The target is a DUF86 domain-containing protein from Maricaulaceae: MSRRSDHDWLADVLAEATLLASAIDTVSIAQFRDDPILQRAVQHKLQTIGEAAGKTSDETLAAIPDVPWPQVRGMRNRIVHGYFGIDPKTIWRTAVEEVPALAKAVRAYLDRNA

The starting design is a 65-residue minibinder: MDEKIKELLEKAKKAVSNPDKYSEEEIKAAKREFAEYAVEFFEKNGLVENLLALWPYSRKVLYGQ

Modelled complex:
Amino acid sequence: MSRRSDHDWLADVLAEATLLASAIDTVSIAQFRDDPILQRAVQHKLQTIGEAAGKTSDETLAAIPDVPWPQVRGMRNRIVHGYFGIDPKTIWRTAVEEVPALAKAVRAYLDRNA
Amino acid sequence: MDEKIKELLEKAKKAVSNPDKYSEEEIKAAKREFAEYAVEFFEKNGLVENLLALWPYSRKVLYGQ
Repeated sequence: MSRRSDHDWLADVLAEATLLASAIDTVSIAQFRDDPILQRAVQHKLQTIGEAAGKTSDETLAAIPDVPWPQVRGMRNRIVHGYFGIDPKTIWRTAVEEVPALAKAVRAYLDRNA
Repeated sequence: MDEKIKELLEKAKKAVSNPDKYSEEEIKAAKREFAEYAVEFFEKNGLVENLLALWPYSRKVLYGQ
């Protein structure tokens, strides 16, 4: 049995976000749209990020106000419950534009609270 | 490795390596067929978390990147 702290959940967010950002750093929307493997892999990483954020307490998330945590948590629900899946352009934009900022903010928080 | 994944990967590699024999549409279709089957296989077998590790290999083999 393992017990997970808010720090552990945010460390997971950072690790997953970092891997995702690195994997798609040089990928164009055209390449992403034509790549079912990458689309599903990125979608799953976004789901995992949303799940970890969902398990982190509201108090801890409030200490990182630059991240739109309701939107981040919502990623898991949209992916898990999506009947037709999420539009590839939306997934790509989230991964390229929003995930790096999320990783930077979480990294700064974890560094301040080590 | 799943035998169907191997079969589809080899078909895609053959199409990519022989642009004189296959149209652009045929090459794209072969790549997509492999990718879609691989995703379905990983999904059904609880391996989706591993797709990101597979992707650089797939990209290198099929796109030369």

The site is largely helical. From the binder's second helix, R32, A35, E36 and V39 gather around target P36 and I37, while K28 and E43 form salt bridges with target D34 and R40. From its third helix, V48, L51, L52 and W55 cover a patch that includes target A23, V27, L38, A41 and H44. All structures and outcomes here are model predictions, untested by experiment. Every replacement is in the binder.

Q: What does A35L/V39S/V48A do to the starting design?

A: The variant is far inferior by the score, with no reliable placement on the target. Binder A35 and V39 originally meet target P36 and I37, and V48 meets target R40 and H44. Leucine may crowd the first spot while serine and alanine give up nonpolar surface, but the effects cannot be separated.

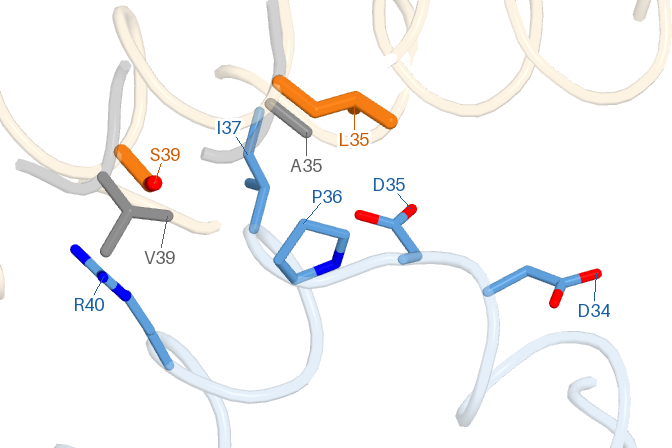
V39S and A35L near target P36, I37 and R40, with old side chains gray, new ones orange and target residues blue. Only one of the repeated predictions is pictured each time, with dashes for its possible hydrogen bonds; the text goes by what most predictions agree on, which may be fewer bonds.

Q: How does A35P/S58R/Y63W fare?

A: By the score it is far inferior, and its position is uncertain. Binder S58 and Y63 only graze target I37 and D34, and both become bulkier. Proline, which lacks a backbone amide hydrogen, may also distort the helix facing target P36.

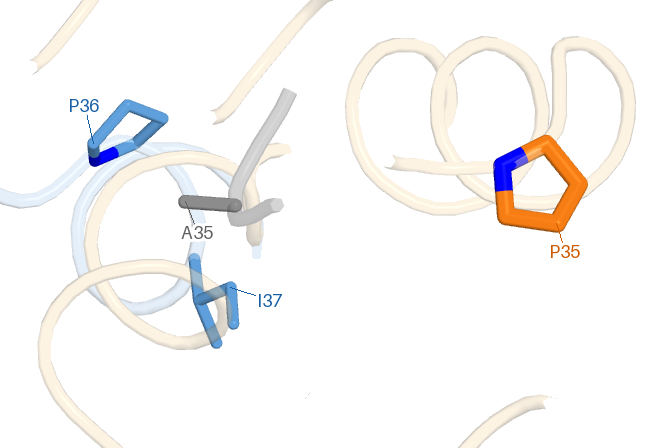
A35P beside target P36 and I37.

Q: What about K28H/A35Y/V48D?

A: This step is far inferior and yields no dependable complex. Histidine is a poor substitute for lysine in the salt bridge to target D34, tyrosine may not fit against target P36, and aspartate forms helices poorly. Any of these could contribute.

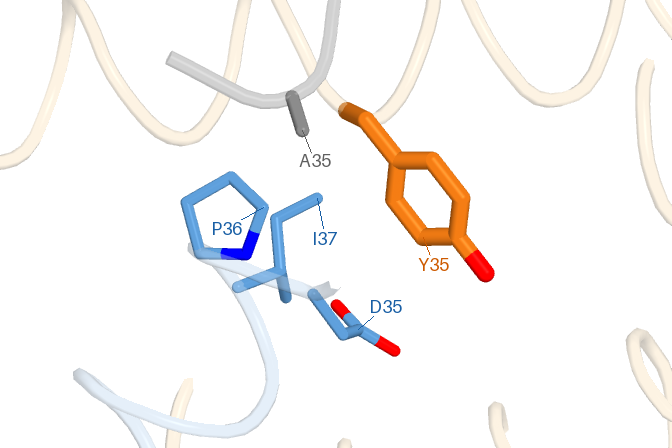
A35Y beside target D35, P36 and I37.

Q: What follows from A35Q/E36D/V48E?

A: The result is superior by the score and becomes the working design. Binder Q35 keeps alanine's contacts with target P36 and I37 and adds a hydrogen bond to target D35. Binder E48 still lies against target H44 and now forms a salt bridge with target R40, while the shortened D36 only brushes target P36.

Elsewhere, binder F34 reaches target I37 and binder L52 reaches target L19. Binder K28 loses its salt bridge, and W55 trades its target I37 contact and D35 hydrogen bond for contact with Q31. The new polar pairings plausibly help, though the gain belongs to the group.

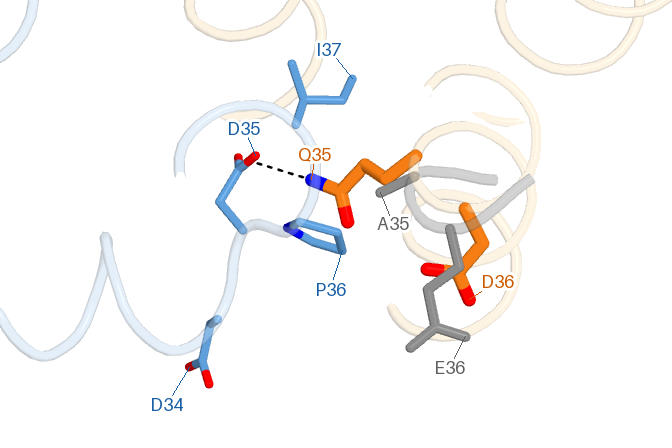
A35Q and E36D near target D34, D35, P36 and I37.

Q: Where does L52R/L54K/Y63F lead?

A: It leads to a far inferior design that cannot be placed with confidence. In the working design, binder L52 sits among target L19, A23, A41 and K45, L54 touches target I37, and Y63 hydrogen-bonds to target D35. Positive charges probably suit those largely nonpolar surroundings poorly, and phenylalanine lacks tyrosine's hydroxyl.

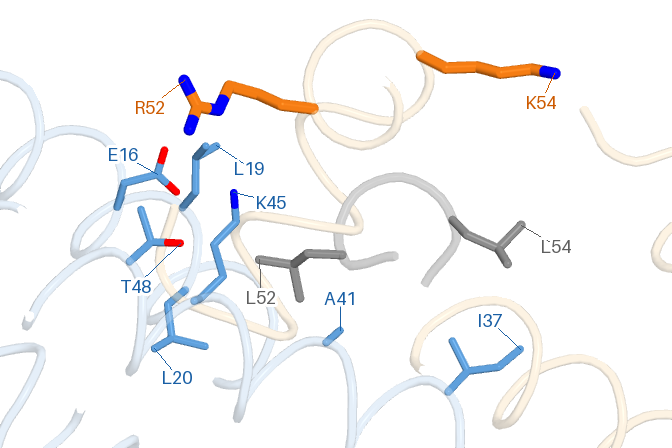
L52R and L54K with target L19, I37, A41 and K45.

Q: What happens with Q35A alone?

A: The reversion is inferior by the score. Alanine still meets target P36 and I37 but cannot hydrogen-bond to target D35. Binder R59 and Y63 lose hydrogen bonds to target T26 and D35, while W55 returns to its earlier contacts. Glutamine therefore earns its place in this design, perhaps by supporting the surrounding polar network.

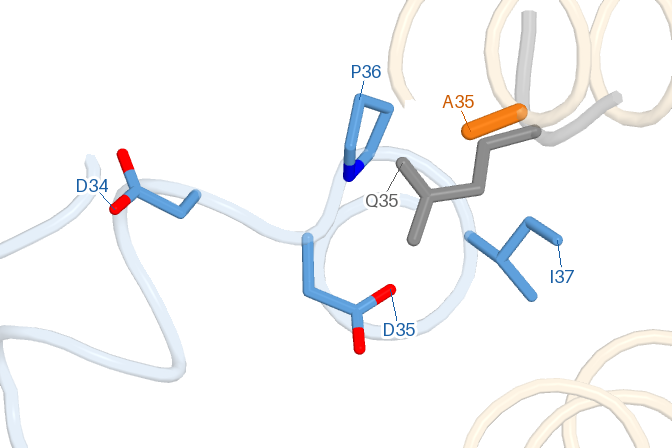
Q35A beside target D35, P36 and I37.

Q: How does A38K/E43D/Y63S compare with the working design?

A: It is far inferior, with no trustworthy binding position predicted. Lysine brings bulk and charge where binder A38 rests against target I37. Aspartate shortens the reach toward target R40, and serine is probably too short to make tyrosine's hydrogen bond to target D35.

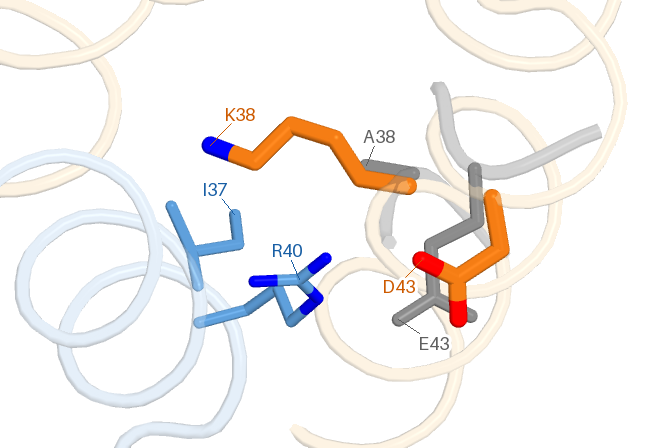
A38K and E43D with target I37 and R40.

Q: What comes of A53P/W55Y/S58M?

A: The score marks it as far inferior, and the complex is unresolved. Binder W55 spans target V27, Q31, D35 and L38, a surface tyrosine may cover less fully. Binder A53 has no lasting target contact, but proline there could bend the third helix. Methionine adds bulk where S58 skims target I37.

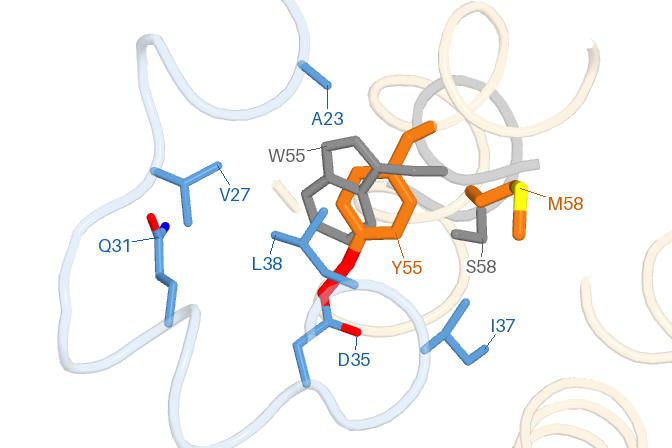
W55Y and S58M near target V27, Q31, D35, I37 and L38.

Q: And S17E/N50Y/P56K?

A: This variant is superior by the score and takes over as the working design. Binder positions 17 and 50 make no persistent target contact before or after, and K56 just reaches target A23. Binder W55 regains its target D35 hydrogen bond and I37 contact while leaving Q31. Binder Q35 loses its hydrogen bond, so that bond appears dispensable, and L54 loosens from target I37.

These contacts do not readily explain the gain. Removing a proline may steady the third helix, but P56K is not tested alone.

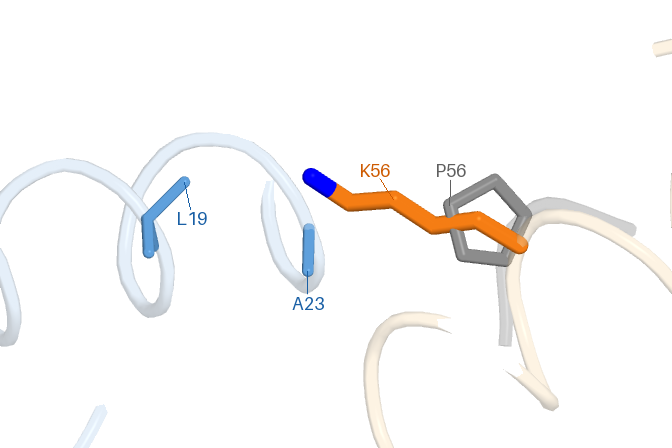
P56K near target L19 and A23.

Q: What is the effect of L54D?

A: This single replacement is far inferior by the score. Binder L54 only grazes target I37, yet with aspartate the contact disappears and the binder settles in a different orientation. The leucine may support the binder's own fold or supply a nonpolar edge that a charged residue cannot.

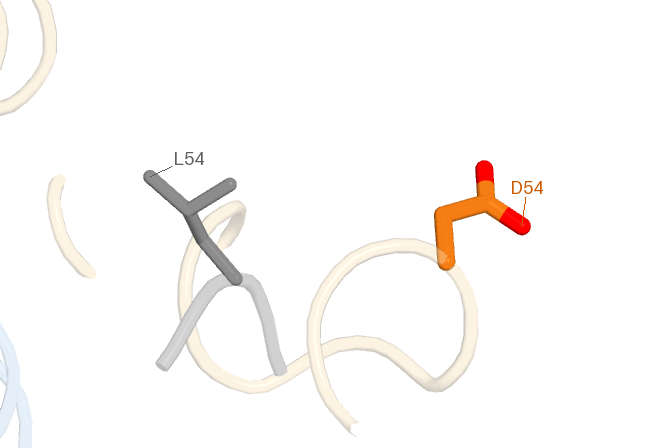
L54D, with no target residue near enough to be drawn.

Q: How does E43P turn out?

A: It is far inferior, leaving no credible arrangement of the two proteins. Binder E43 both lies against target R40 and forms a salt bridge with it. Proline removes the charge and may also disrupt the second helix, and this step cannot distinguish the two effects.

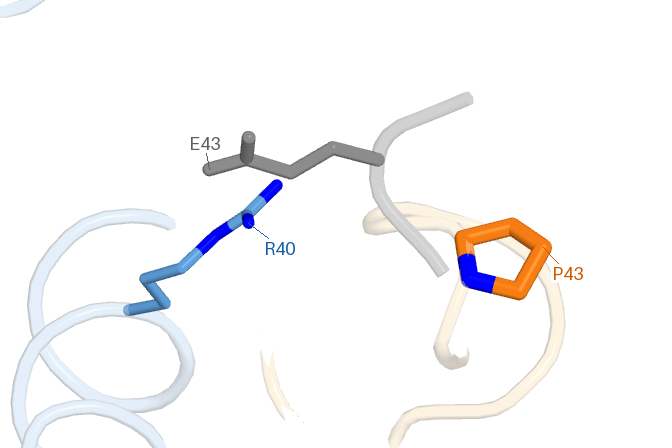
E43P beside target R40.

Q: What about E43V at the same position?

A: Valine is superior by the score and is carried forward. It gives up the salt bridge but stays against target R40, presumably using the nonpolar part of the arginine, which still pairs with binder E48. Charge is thus unnecessary at position 43, suggesting that proline's problem lies in the backbone.

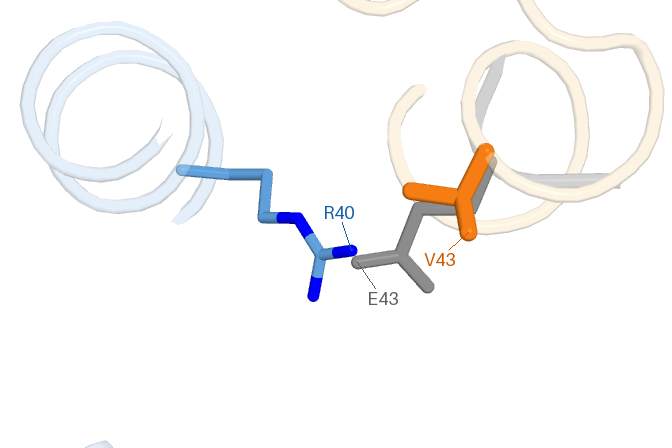
E43V beside target R40.

Q: What does F34I/D36N/E48R bring?

A: The outcome is far inferior, with the binder's placement in doubt. Arginine at binder position 48 replaces the remaining salt bridge partner of target R40 with a like charge, so repulsion is plausible. However, the step also removes the aromatic ring against target I37 and neutralizes a residue at the edge of target P36.

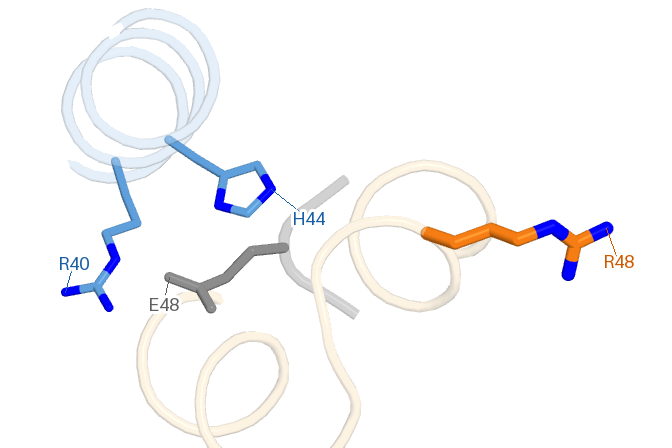
E48R with target R40 and H44.

Q: How does R32N/F34L/Q35I perform?

A: By the score it is far inferior. Binder I35 keeps glutamine's contacts, but N32 no longer holds target P36 and L34 no longer holds target I37. Binder V39 also slips off target P36, though L54 gains contact with target I37. Thinner coverage of this nonpolar pair is a likely explanation.

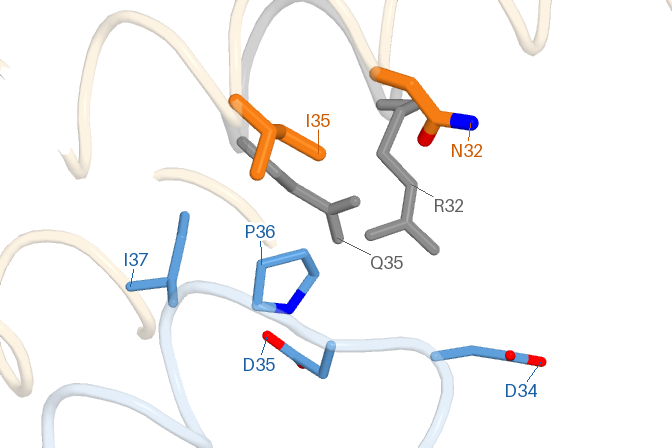
Q35I and R32N near target D34, D35, P36 and I37.

Q: What happens with F34K/E49Y/L52Q?

A: The design is far inferior, and no convincing complex emerges. Binder F34, against target I37, and L52, against target L19, A23, A41 and K45, both turn polar, probably weakening the hydrophobic contact. Tyrosine also removes a negative charge lying close to target H44 and K45.

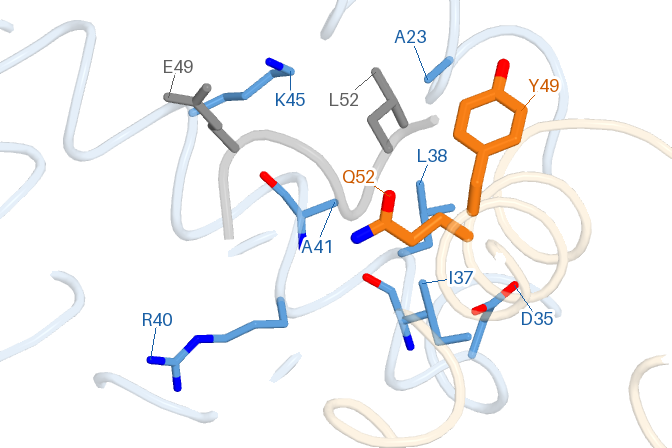
L52Q and E49Y near target A23, R40, A41 and K45.

Q: What does A38D/E49S/R59F do?

A: It is far inferior by the score, without a well-defined docking position. The original residues touch the target only lightly: binder A38 at I37, E49 at H44 and K45, and R59 at T26 and V27. Such slight contacts explain little, although aspartate beside a nonpolar residue could be costly.

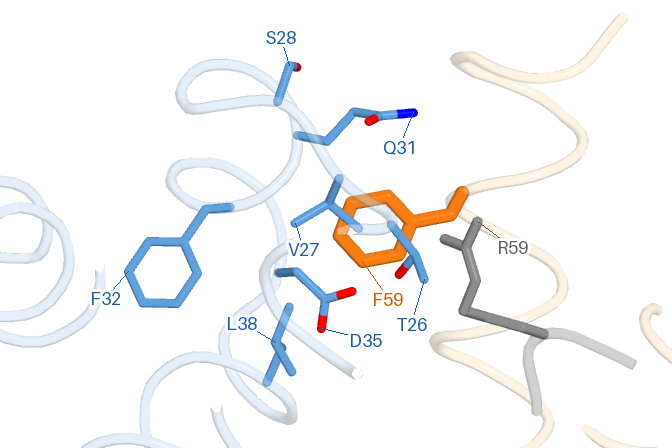
R59F near target T26, V27, Q31 and D35.

The best design overall comes from the E43V step and carries S17E/A35Q/E36D/E43V/V48E/N50Y/P56K. It is far superior to the start by the score, and its predicted interface is confident.

Its sequence is: MDEKIKELLEKAKKAVENPDKYSEEEIKAAKREFQDYAVEFFVKNGLEEYLLALWKYSRKVLYGQ

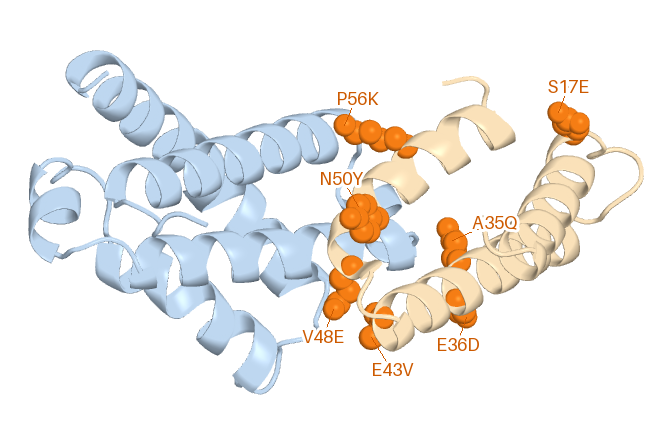
The whole final complex, with the target pale blue, the binder pale orange and side chains that differ from the start as orange spheres.

The predictions favor a binder that encloses target P36 and I37 using R32, aromatic F34, Q35 and nonpolar V39, with glutamine preferred to alanine at 35. At target R40, they favor nonpolar contact from binder V39, V43 and L51, plus a negative charge from E48, which also meets target H44. Binder L52 supplies a hydrophobic side chain against target L19, A23 and A41, and the large ring of W55 covers target A23, V27, I37 and L38 while hydrogen-bonding to target D35.

The predictions argue against proline at binder position 43 and aspartate at 54, each tested alone. More tentatively, from grouped replacements, they disfavor other new prolines in the contacting helices, polar or charged residues at 34, 38 and 52, smaller side chains at 32 and 55, and a positive charge facing target R40.